Biochemist: What surface of the target, a Leptospira lipoprotein, does this nanobody cover?

Structural biologist: A largely helical face with exposed hydrophobic side chains, bordered by charged residues and a C-terminal loop. All structures and binding effects here are computed, not measured, and may be mistaken.

Biochemist: The target sequence is MEKIYVYSSESLEEYPYSNLSSIELEVELFNRDKSEEKKKKIHQGIAFPPEGFKFECGALKELSLSEKADRGLTSVPENMKIEEETLVPKTELELLQCGFLTISAYKEKKIQKIKTKFDEAMDQILSKYPKTEPLSWPILAPQAKRWIYASAEEKESLKSEFISLISESKSQNDEDITELASSILIKSNAYESFSGVCKKLKREMILQIENNTKTNVNVLYNELEAIVIDFPSFEGDNNG

The starting nanobody, numbered sequentially rather than by an antibody scheme, is EVQLVESGGGLVQAGGSLRLSCVASGITLSNRLMAWYRQPPGNERDWVATIYRSYYVLADSVKGRFTVSRDNAKNTLYLQMNSLEPEDTATYYCWDFAYEIWGQGTLVTVSS

What does Ala98→Trp do in the binder's CDR3?

Structural biologist: Ala98 only grazes the target's Phe234, Glu235 and Gly236. The swap is predicted to improve binding, making this mutant the incumbent. Trp98 rests against Phe234 and Lys128 and makes a backbone hydrogen bond to Lys128, while the binder's Phe97 gains Ile125 and Lys128. The larger ring probably buries more surface.

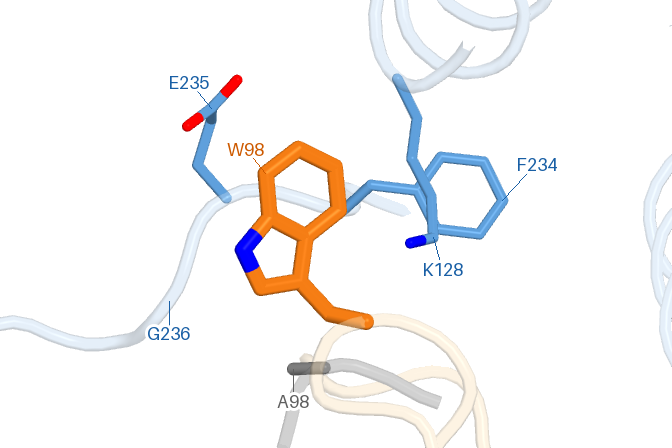
Ala98→Trp near the target's Lys128 and Phe234, with the old side chain gray, the new one orange and target residues blue. Each close-up shows one of several predicted models, with close polar atoms joined by dashes; the text counts only contacts that most of the models share.

Biochemist: And next door, Phe97→Ser?

Structural biologist: Phe97 sits among the target's Ile125, Lys128, Ala190 and Phe234. Predicted affinity falls sharply, and no reliable pose emerges. Small, polar serine presumably cannot fill that mostly nonpolar space.

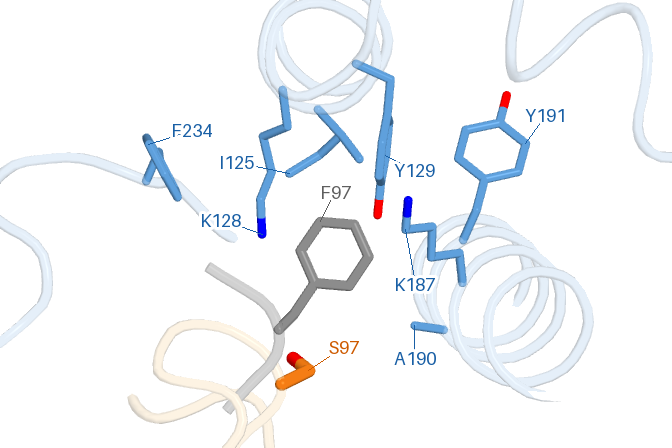
Phe97→Ser with the target's Ile125, Lys128, Ala190 and Phe234.

Biochemist: What about Val57→Asp in CDR2?

Structural biologist: Val57 leans on the target's Val197. Predicted binding is about unchanged, so valine stays. Aspartate merely brushes Ser193, which suggests the valine contact contributes little.

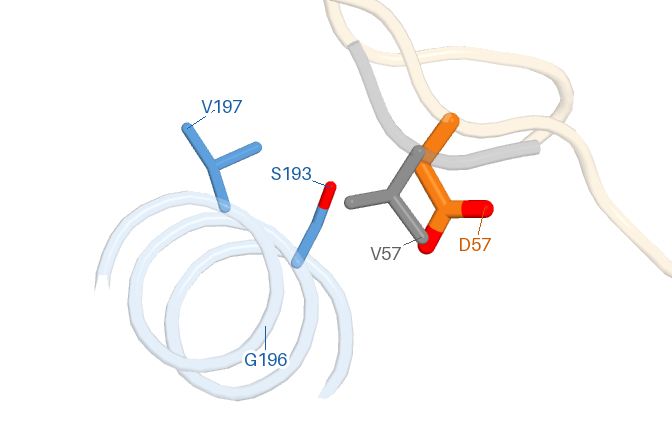
Val57→Asp beside the target's Ser193, Gly196 and Val197.

Biochemist: How does Glu100→Gly in CDR3 fare?

Structural biologist: Glu100 forms a salt bridge with the target's Lys128. The mutant comes out far behind in the prediction and cannot be placed with confidence. Glycine removes the charge pairing and may also loosen the loop.

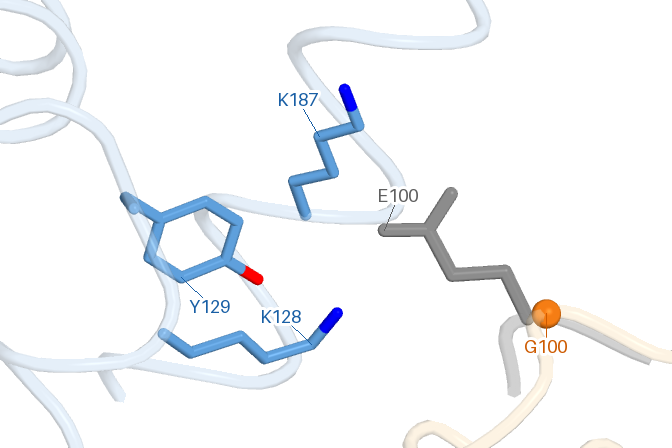
Glu100→Gly laid onto the earlier pose, near the target's Lys128, Tyr129 and Lys187.

Biochemist: And Ile27→Leu in CDR1?

Structural biologist: Ile27 has no persistent contact with the target. The mutant performs about the same in silico and is not kept. Leucine makes no lasting contact either, so similar side chains seem interchangeable here.

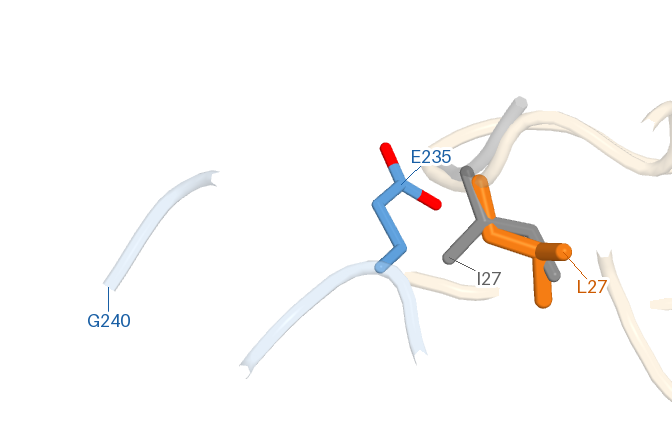
Ile27→Leu with the target's Glu235 and Gly240.

Biochemist: What happens with Arg32→Lys and Tyr52→Lys together?

Structural biologist: Arg32, in CDR1, skims the target's loop from Ser233 to Asp237. Tyr52, in CDR2, lies against Phe231 and Pro232 and hydrogen-bonds to the Phe231 backbone. The pair is predicted to impair binding severely, leaving no dependable pose. A charge at 52 may suit those nonpolar neighbors poorly, but the two effects cannot be separated.

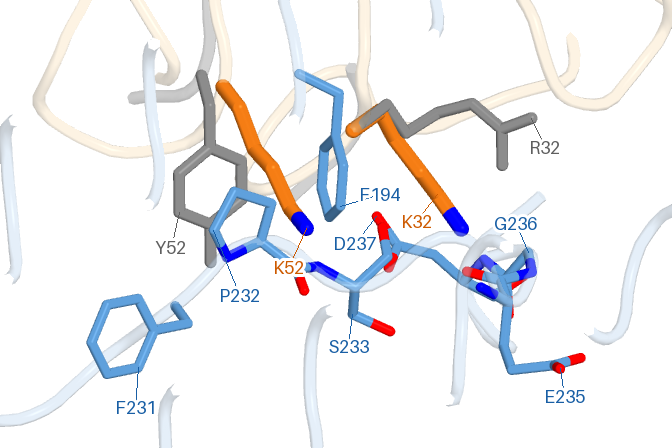
Arg32→Lys and Tyr52→Lys laid onto the earlier pose, by the target's Phe231, Pro232, Ser233 and Glu235.

Biochemist: What of Tyr55→Ile, also in CDR2?

Structural biologist: Tyr55 touches the target's Leu201 and hydrogen-bonds to Glu204. Predicted affinity rises, and this becomes the incumbent. Ile55 nestles against Lys200 and Leu201, the binder's Tyr56 gains a backbone hydrogen bond to Lys200, and Val57 reaches Ser193 and Gly196. Tyr52 loses its bond to Phe231, and Phe97 its contact with Phe234. A compact hydrophobic side chain may let CDR2 sit closer to the helix.

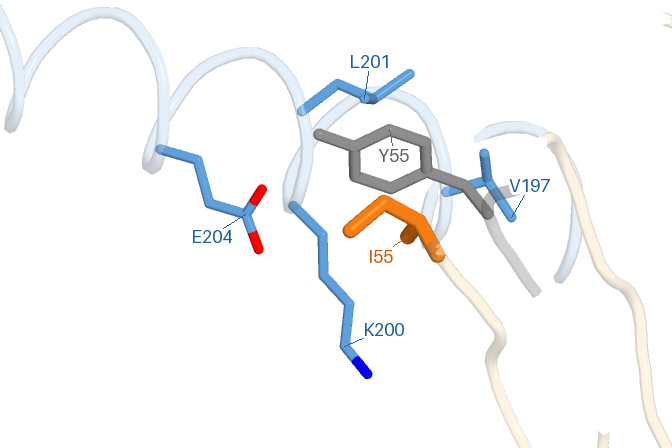
Tyr55→Ile with the target's Val197, Lys200, Leu201 and Glu204.

Biochemist: Then Tyr56→Phe?

Structural biologist: Tyr56 meets the target through that backbone bond to Lys200. This mutant is predicted to bind worse, so tyrosine remains. Phe56 holds no stable contact, Tyr52 loses a hydrogen bond to Asp230, and Val57 leaves Ser193 and Gly196, although Leu33 gains Phe234. Why removing a hydroxyl should disturb a backbone bond is unclear.

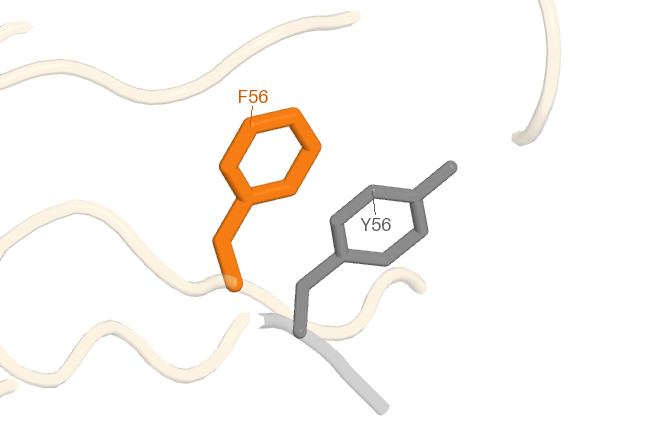
Tyr56→Phe, with no target residue close enough to be drawn.

Biochemist: How about Leu33→Met with Tyr52→Val?

Structural biologist: Leu33, in CDR1, contacts the target's Phe194 and Pro232. Tyr52 now spans Val197, Leu201, Phe231 and Pro232 and hydrogen-bonds to Asp230. The prediction is roughly a tie, and the incumbent stands. The pose shifts, with Met33 on Ala190 and Phe194, and Val52 on Phe194, Val197 and Pro232. The binder's Arg53 gains a hydrogen bond to the Phe231 backbone, but CDR2 lets go of Lys200, so gains and losses may cancel.

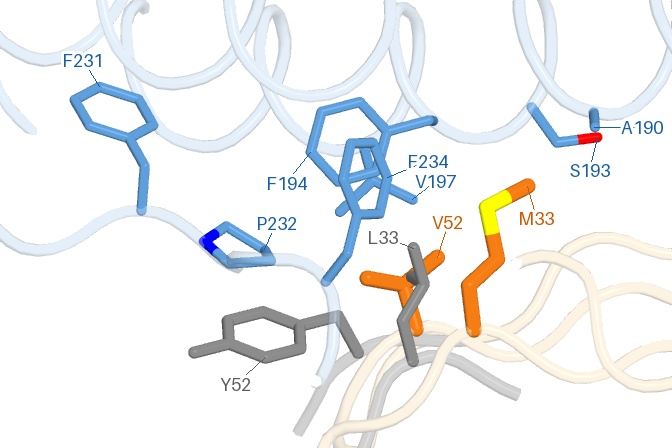
Leu33→Met and Tyr52→Val with the target's Ala190, Phe194, Val197 and Pro232.

Biochemist: What does Arg53→Ala do in CDR2?

Structural biologist: Arg53 makes a salt bridge with the target's Asp230. The mutant underperforms in silico by a wide margin. Alanine has no lasting contact, and CDR3 loses contacts with Phe194 and Ser233. The charge pair probably helps position the whole nanobody.

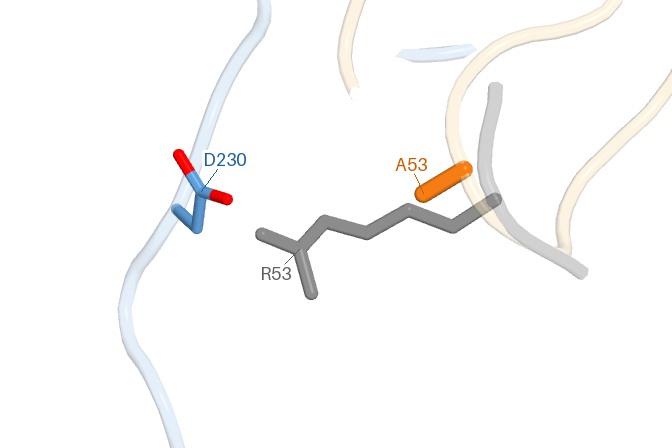
Arg53→Ala opposite the target's Asp230.

Biochemist: And Tyr52→Val combined with Trp98→Ala?

Structural biologist: Tyr52 has the contacts just described, while Trp98 by now covers the target's Gln124, Ile125, Lys128, Phe194, Ser233 and Phe234. The pair comes out ahead in the prediction and is the new incumbent. The pose shifts, with Val52 on Phe194, Val197 and Pro232, and Ala98 touching only Phe234. CDR2 releases Lys200, but the binder's Leu33 forms a backbone-to-backbone hydrogen bond with Phe234, and Arg32 bonds to the Glu235 backbone. Less bulk may let the target's loop settle against CDR1. Neither swap earns the credit alone, and tryptophan's earlier advantage seems to depend on its surroundings.

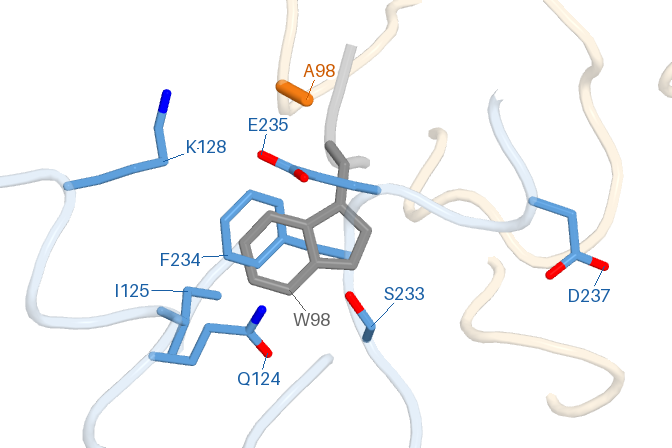
Trp98→Ala with the target's Gln124, Ile125, Lys128, Ser233 and Phe234.

Biochemist: What about Val57→Leu with Tyr99→Lys?

Structural biologist: Val57 touches the target's Ser193, while Tyr99, in CDR3, has no consistent contact. Predicted affinity falls steeply, so neither is kept. Leu57 reaches Ser193 and Val197, and Lys99 finds no partner. The binder's Leu33 loses its backbone bond to Phe234, and Trp95 loses Ala190. Those losses lie away from position 57, hinting that Lys99 unsettles CDR3.

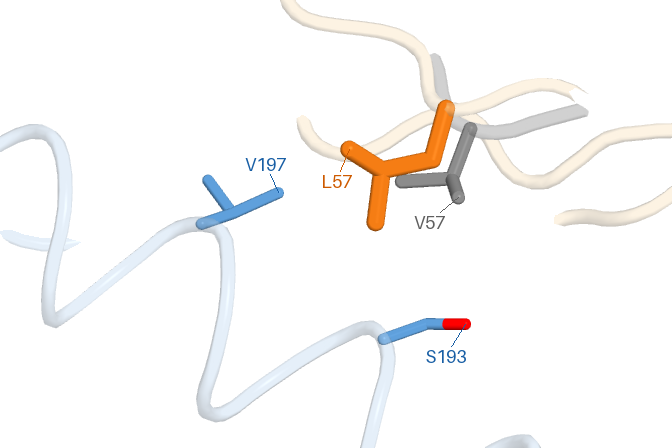
Val57→Leu near the target's Ser193 and Val197.

Biochemist: And Leu33→Met by itself?

Structural biologist: Leu33 lies against the target's Phe194 and Phe234, with that backbone bond. Predicted binding hardly moves, and leucine stays. Methionine preserves these contacts and adds Ala190, so either hydrophobic side chain appears to serve.

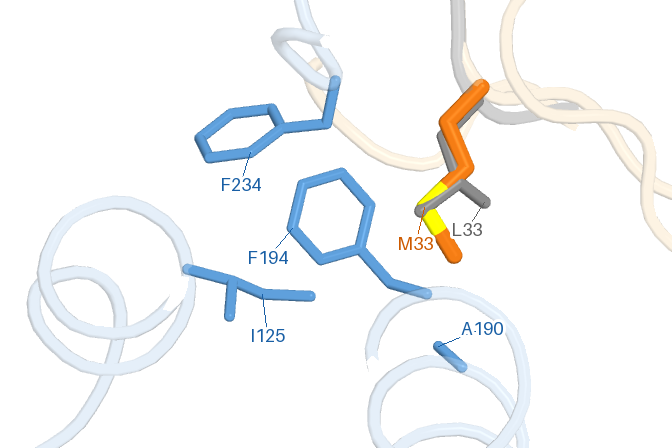
Leu33→Met with the target's Ala190, Phe194 and Phe234.

Biochemist: And Val57→Leu alone?

Structural biologist: Val57 rests on the target's Ser193. The mutant comes out about level in the prediction, so the incumbent holds. Leucine keeps that contact; the binder's Trp47 gains a hydrogen bond to Asn189 while Thr50 loses one to Ser193. The earlier double mutant's decline therefore points to Tyr99→Lys, alone or in combination.

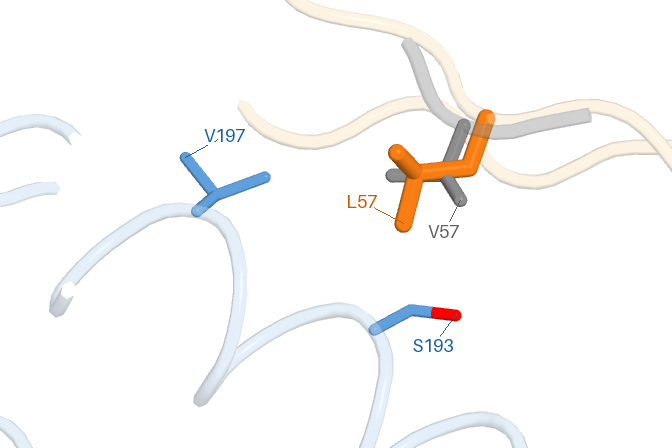
Val57→Leu alongside the target's Ser193 and Val197.

Biochemist: Which design is best overall?

Structural biologist: The one with Tyr52→Val and Tyr55→Ile, and alanine restored at 98. It is predicted to bind far better than the start, with a confidently modelled interface. Its sequence is EVQLVESGGGLVQAGGSLRLSCVASGITLSNRLMAWYRQPPGNERDWVATIVRSIYVLADSVKGRFTVSRDNAKNTLYLQMNSLEPEDTATYYCWDFAYEIWGQGTLVTVSS

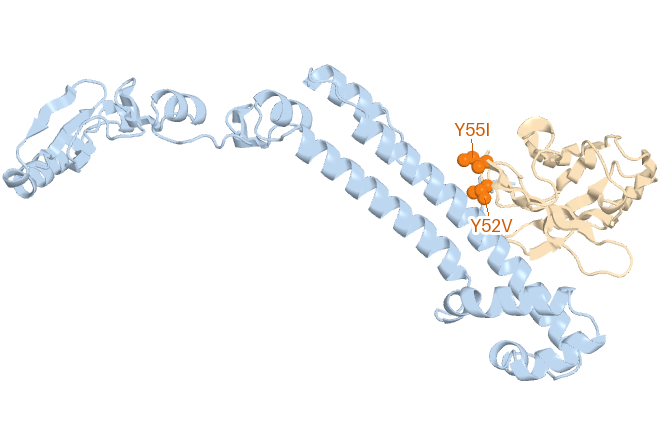
The whole final complex, target pale blue and binder pale orange, with side chains that differ from the start as orange spheres.

Biochemist: So what does this target want from a binder?

Structural biologist: The predictions favor a hydrophobic center between salt bridges, from the binder's Arg53 to the target's Asp230 and from Glu100 to Lys128. In the center, aromatic Phe97 fits among the target's Ile125, Tyr129, Ala190 and Phe234, and leucine or methionine at 33 covers Phe194 and Phe234. They also favor compact Ile55 against Val197 and Leu201, and Val52 paired with Ala98, with CDR1 hydrogen-bonded along the target's loop. Binder positions 27 and 57 tolerate the swaps tried. The predictions argue against removing either salt bridge, putting serine at 97 or dropping Tyr56's hydroxyl, and, less certainly, against lysine at 99 or at 32 and 52 together.